Mutating a nanobody against a PspA/IM30 family protein

The surface covered by this nanobody was mostly helical, with leucines set among many charged side chains and a phenylalanine on a loop near the N-terminus. It belonged to a PspA/IM30 family protein from a Solirubrobacterales bacterium. All structures and binding outcomes described here were computed rather than measured.

Target sequence: MGIFGRGGSGGRERRAMRKHLEELDDLRRKNLGELGRMTVEMSREGSFDRRLLSEKAGEVASIDREADLVARGIEEGLSLEELEDLARREDGSSSAAAE

Starting nanobody: ELQLVESGGGLVQAGGSLTVSCAASGFTFSNYVMGWSRQAPGKERELVAMISIGGSTDYADTVEGRFTISRDNAKNTLYLQMNSLKPEDTAMYYCVASRLSILGGRLENYQYWGQGTQVTVSG

In silico complex, binder last:
């Protein structure tokens, strides 16, 4: 909740990080379920759209990567700012230096 | 391709209200943390509101209580309802998105930016 301004105590920060991890886990389950439904429907239709399946699978993989990063940060006792910096660097190796 | 297009900006008198909207396309909207950033003349950009993938919101102190961010994932649309507007709220307002940034509390975490919509508060 107190994400802006970083005015919270360590307890509030850890609750925010754990809440974010829960949101990522929920998002993962929803996207993985959608991938499964798409695959079954395409199988029943007898025609697989490989590009669309690959795009959805990539989204799931990206969610997994972010969730692992958050979980590591919690385990390592990172502050909220440290976790944000770490996530930005790992994602931003493409955004800061990438085009 | 990822696109963010803002609309709804305009001229409004102090004390008034305005809603700005952001139409999103080219990506799975519900997978992104969204926010509103603004830049007033001669000032640095600042994040004023954010909404998480689960719908949790947070605001800069300068707008809390007056601004409301919301998202409609079915319509791929982000909103900012601005009430009790002040002349210092005059700025270009940008829709911003982060692909799965941890908490979205810092502006440098947002990689995707719209072109902006101008809000001018007179009086």
């Amino acid at each position: 909740m107190g994400i802006f301004g970083r005015g919270g105590s360590g307890g509030r920060e850890r609750r925010a990080m754990r809440k974010h991890l829960e949101e990522l886990d929920d998002l993962r389950r929803k996207n993985l379920g959608e991938l499964g439904r798409m695959t079954v429907e395409m199988s029943r239709e007898g025609s697989f759209d490989r590009r669309l399946l690959s795009e959805k699978a990539g989204e799931v993989a990206s969610i997994d990567r972010e969730a692992d990063l958050v979980a590591r940060g919690i385990e390592e006792g990172l502050s909220l700012e440290e976790l944000e910096d770490l996530a930005r660097r790992e994602d931003g190796s493409s955004s800061a230096a990438a085009e | 391709e990822l696109q963010l297009v803002e609309s709804g900006g305009g001229l409004v008198q102090a004390g008034g209200s305005l809603t700005v909207s952001c139409a999103a396309s080219g990506f799975t909207f519900s997978n992104y943390v969204m926010g509103w950033s603004r830049q007033a003349p001669g000032k640095e950009r600042e994040l004023v509101a954010m909404i998480s993938i689960g719908g949790s919101t947070d605001y800069a102190d300068t707008v809390e209580g007056r601004f409301t961010i919301s998202r409609d994932n079915a319509k791929n649309t982000l909103y900012l309802q601005m009430n009790s507007l002040k002349p210092e709220d005059t700025a270009m307002y940008y829709c911003v998105a982060s692909r799965l940034s941890i908490l979205g509390g810092r502006l440098e975490n947002y990689q995707y930016w719209g072109q902006g919509t101008q809000v001018t508060v007179s009086g």

Numbering runs sequentially along each chain, not by an antibody scheme. Every mutation was in the nanobody, and each mutant was built on and compared with the running best, initially the starting design.

1. L103W and N109D changed CDR3, where L103 lay against target H20 and L80, and N109 grazed target E84 and R88. Computed binding fell sharply. No reliable pose emerged, so the effects of added bulk and added charge could not be separated.

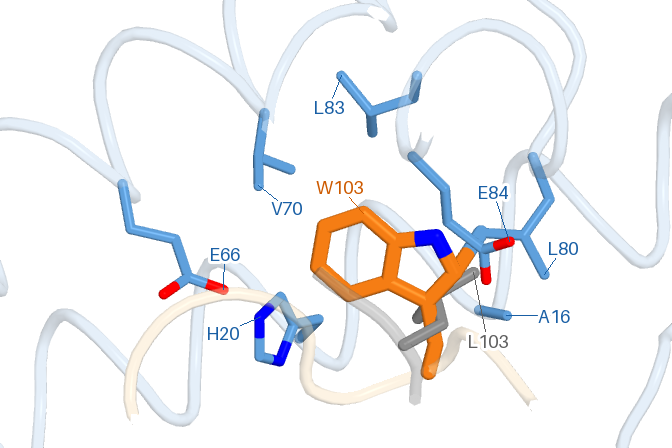
L103W near target H20, L80 and E84, with the old side chain gray, the new one orange and target residues blue. Here and below, any dashes link polar atoms that lie close in one sampled model; the text goes by what most predictions agree on, which may be fewer bonds.

2. F27Y and T28D altered CDR1, where F27 had no stable contact and T28 hydrogen-bonded to target E59. The mutant ranked worse. Y27 rested on target E59, while D28 formed salt bridges with target K30 and K56 but approached the like-charged E34. In CDR2, S52 and I53 lost contacts with target E23, and I53 with L24, which may have outweighed those gains.

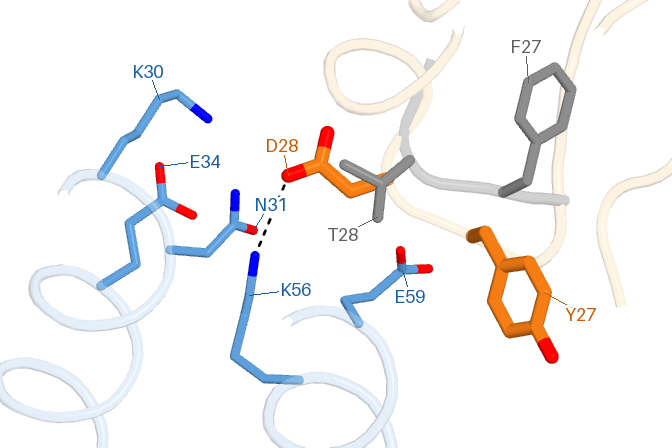
T28D and F27Y with target K30, E34, K56 and E59.

3. L100P and L103W replaced two CDR3 leucines, the first touching target S62, I63 and E66, the second target H20 and L80. The pair was predicted to boost binding greatly, and both were carried forward. In a shifted pose, P100 met target L24, W103 covered target L69, L83 and E84, and I102 gained target M17 and L80, although R106 lost its salt bridges to target E81 and D85. Proline restricts the backbone and may have helped seat the loop on this nonpolar patch.

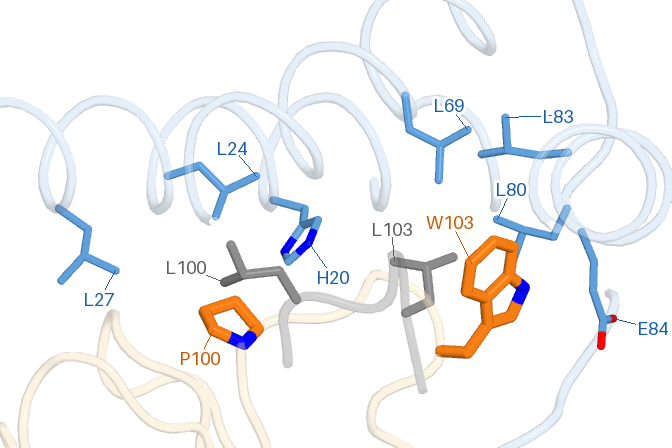
L100P and L103W with target H20, L24, L69, L80, L83 and E84.

4. T28H replaced a CDR1 residue that now only brushed target K56 and E59, and M50V shortened a CDR2 residue resting on target F4. Computed binding held about level, and neither was kept. H28 leaned on target K56 and E59, and V50 on target I3 and F4. Extra contacts thus brought no clear predicted benefit.

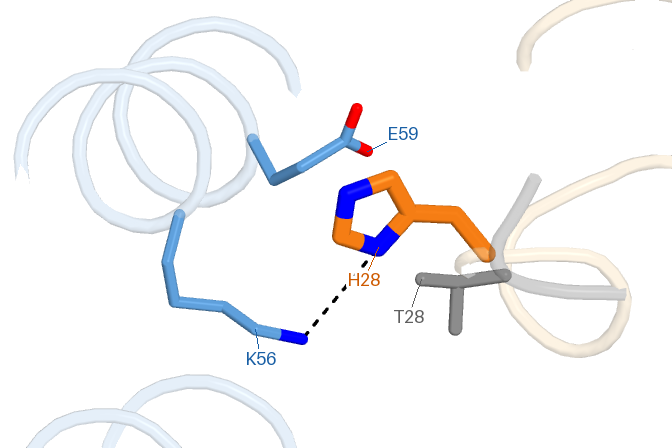
T28H beside target K56 and E59.

5. S52I removed a CDR2 hydroxyl bonded to target E23, and P100R replaced the proline against target L24. This mutant ranked far worse. It had no dependable pose, but losing a hydrogen bond and putting a long, charged side chain at a nonpolar contact were both plausible costs.

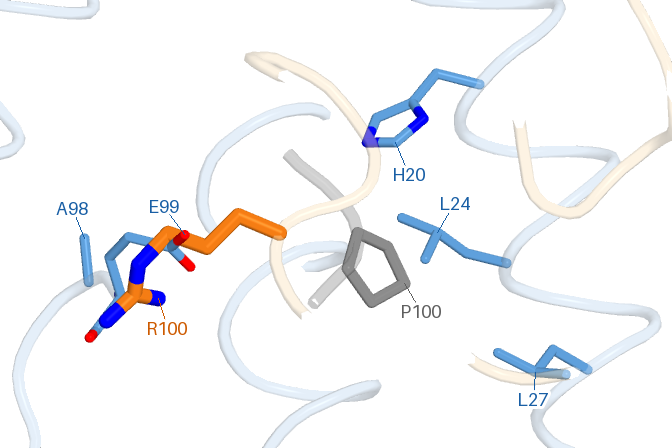
P100R laid onto the earlier design's pose, near target H20, L24 and L27.

6. S52Y and W103Y put tyrosines in place of the serine bonded to target E23 and the tryptophan on target L69, L83 and E84. Together they were expected to hurt badly. The nanobody could not be placed with confidence. A ring may have been too large for position 52, though W103Y could also have contributed.

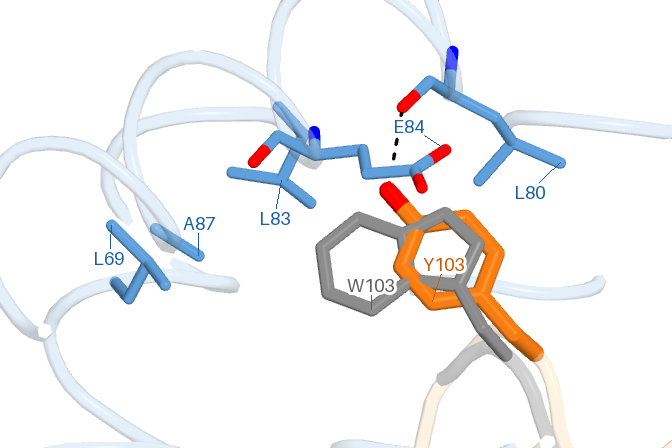
W103Y with target L69, L83 and E84.

7. S30N changed a CDR1 serine hydrogen-bonded to target K30, while W103L restored leucine at the contact with target L69, L83 and E84. The ranking hardly moved, and the running best stayed. The pose shifted, with N30 skimming target L27 and L103 lying against target E84, A87 and R88. Tryptophan therefore seemed dispensable, hinting that proline mattered more in mutant 3, although S30N blurred the comparison.

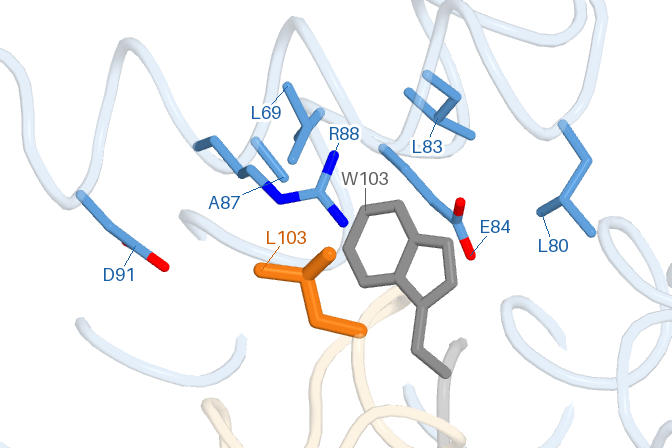
W103L with target L69, L83, E84, A87 and R88.

8. Y59F in CDR2 and R99Q in CDR3 changed residues in faint contact, Y59 with target I3 and F4, and R99 with target E59 and S62. Computed binding was essentially unchanged, and neither was adopted. F59 had no lasting contact and Q99 just reached target S62, suggesting that the lost hydroxyl and charge had contributed little.

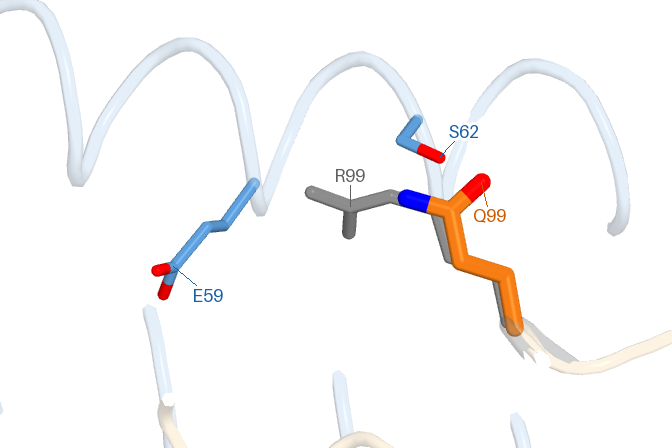
R99Q beside target E59 and S62.

9. I53L reshaped a CDR2 side chain nestled against target E23, L24 and L27, and G105M enlarged a CDR3 glycine that grazed target F4. The pair was predicted to diminish binding severely. L53 met target H20 and L24 in a shifted pose, M105 found no steady partner, and binder S30 and N31 lost hydrogen bonds to target K30 and E59. Either the altered branching or the loss of glycine's flexibility could have disturbed the fit.

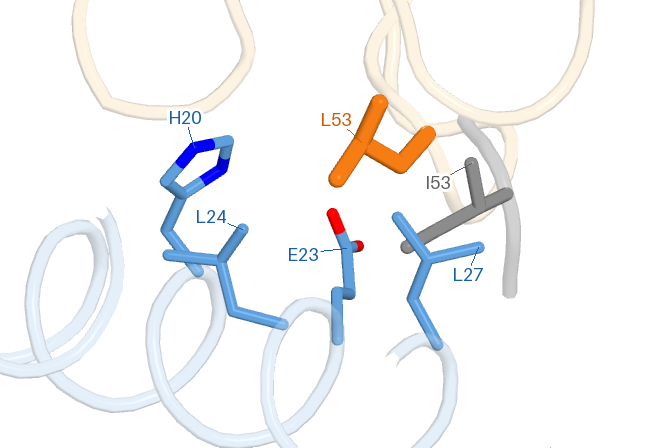
I53L among target H20, E23, L24 and L27.

10. T28G removed a side chain lightly touching target K56 and E59, and S56K replaced a CDR2 serine hydrogen-bonded to target K19 and E23. Computed binding went down steeply. The pose moved, G28 scarcely reached target E59, and the new lysine made no stable contact. A short hydroxyl probably suited that pair of opposite charges better, though glycine may also have loosened CDR1.

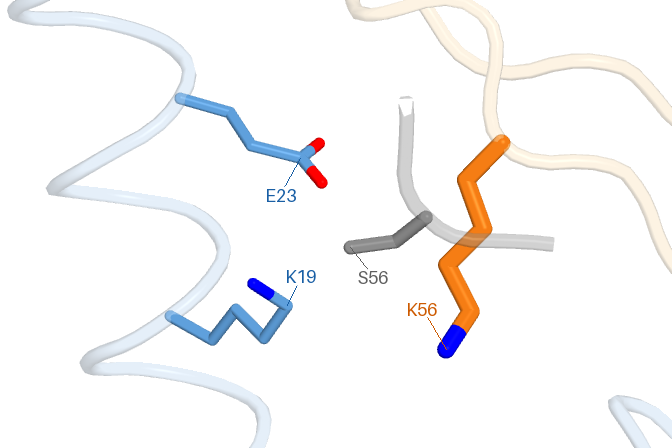
S56K with target K19 and E23.

11. S52D and G105K added charges where serine bonded to target E23 and glycine brushed target F4. The result ranked worse. D52 sat near target E23, K105 held no contact, and the shifted pose took binder M50 and D58 off target F4. Repulsion between the two carboxylates was a likely contributor.

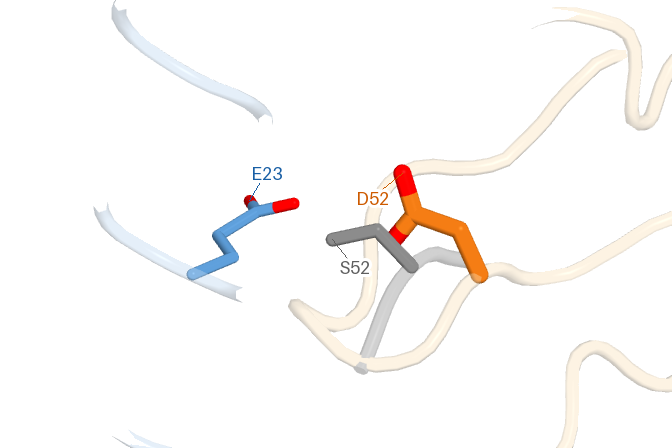
S52D beside target E23.

12. P100V and R106M replaced the proline on target L24 and a CDR3 arginine salt-bridged to target E84. They were expected to hurt considerably, and no trustworthy pose was found. Valine lacks proline's backbone constraint and methionine cannot form a salt bridge, so either loss might have been responsible.

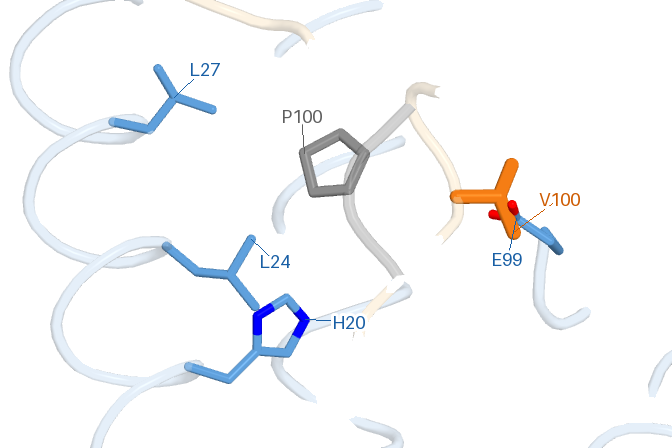
P100V laid onto the earlier design's pose, near target H20, L24 and L27.

13. S30E and M50D introduced acids where serine bonded to target K30 and methionine lay on target F4. A large drop in computed binding followed. In the altered pose, E30 approached the acidic target E34, D50 lacked a steady contact, and S52 lost its bond to target E23. Charge repulsion and lost nonpolar packing probably both played a part.

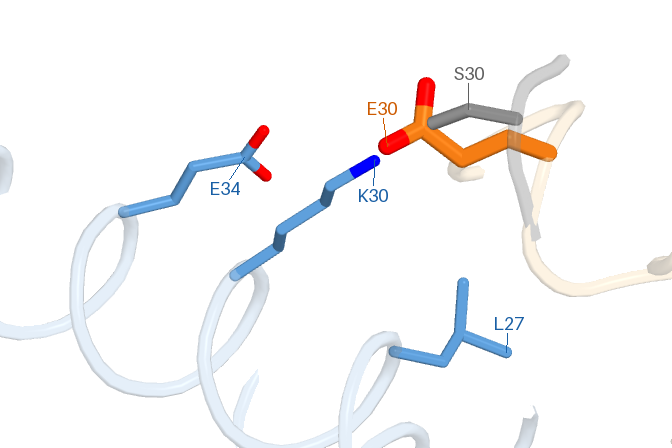
S30E with target L27, K30 and E34.

14. R99H and I102K changed CDR3. R99 had grazed target E59 and S62, while I102 sat against target M17, H20 and L80 and made backbone hydrogen bonds to H20 and E66. The mutant ranked far worse. As the pose moved, H99 had no stable partner and K102 only skimmed target D91. The largely nonpolar site around I102 was probably a poor home for lysine.

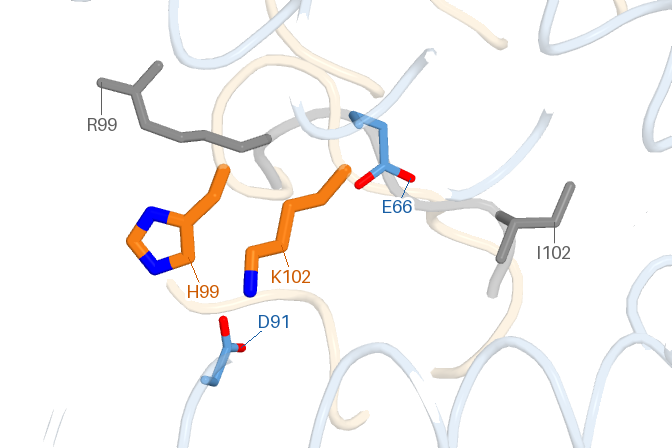
I102K and R99H with target E66 and D91, the old binder laid onto the new pose.

15. T28D and Y59A replaced residues in light contact, T28 with target K56 and E59, and Y59 with target I3 and F4. Computed binding went up, and both joined the running best. D28 formed salt bridges with target K30 and K56 despite nearby E34, and the A59 backbone hydrogen-bonded to target R6. The same bridges had appeared in mutant 2, but here the CDR2 contacts survived, so their value seemed to depend on the accompanying residues. Neither mutation was tested alone.

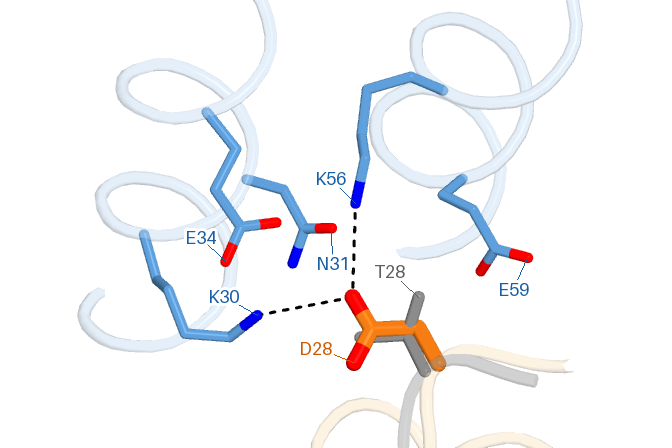
T28D with target K30, E34, K56 and E59.

16. N31Y replaced a CDR1 asparagine that touched target L27 and hydrogen-bonded to target N31 and E59, while I53K replaced the isoleucine on target E23, L24 and L27. These were predicted to diminish binding greatly. With no reliable pose, crowding by tyrosine and a charge set against leucines remained only possible explanations.

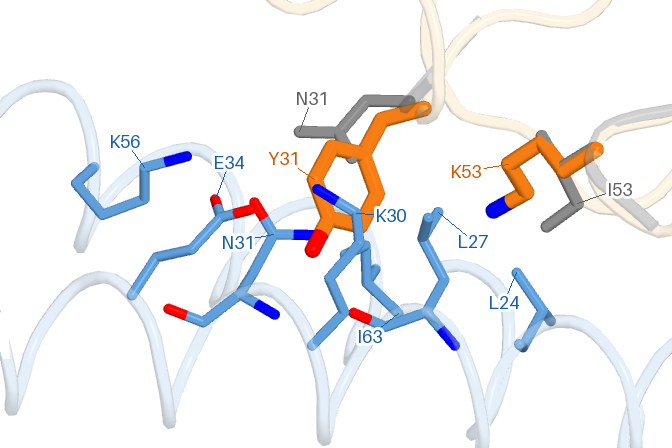
N31Y and I53K laid onto the earlier design's pose, near target L24, L27, K30 and N31.

The best design overall was mutant 15, which carried T28D, Y59A, L100P and L103W. It ranked far better than the start, and its interface was predicted with confidence.

Final nanobody: ELQLVESGGGLVQAGGSLTVSCAASGFDFSNYVMGWSRQAPGKERELVAMISIGGSTDAADTVEGRFTISRDNAKNTLYLQMNSLKPEDTAMYYCVASRPSIWGGRLENYQYWGQGTQVTVSG

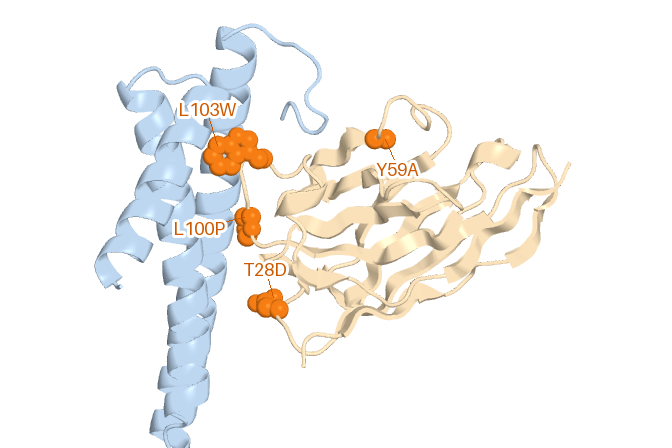
The final complex, with the target pale blue, the nanobody pale orange and side chains that differ from the start as orange spheres.

The predictions favored a binder that covered this target's nonpolar patches with well-fitting hydrophobic side chains. These were I53 on target L24 and L27, P100 on target L24, and I102 among target M17, H20, V70 and L80. Position 103 appeared to accept tryptophan or leucine, and position 50, beside target I3 and F4, methionine or valine.

Around that core, they favored small polar residues and complementary charges. Binder S52 and S56 bonded to target E23, binder N31 to target N31 and E59, D28 paired with target K30 and K56, and R106 with target E84. They disfavored mutants with charges at nonpolar positions 50, 53, 100 or 102, acids at 30 or 52, or bulky residues at 31, 52 or 56. Because the mutations came in pairs, each of these single-position preferences remained an inference.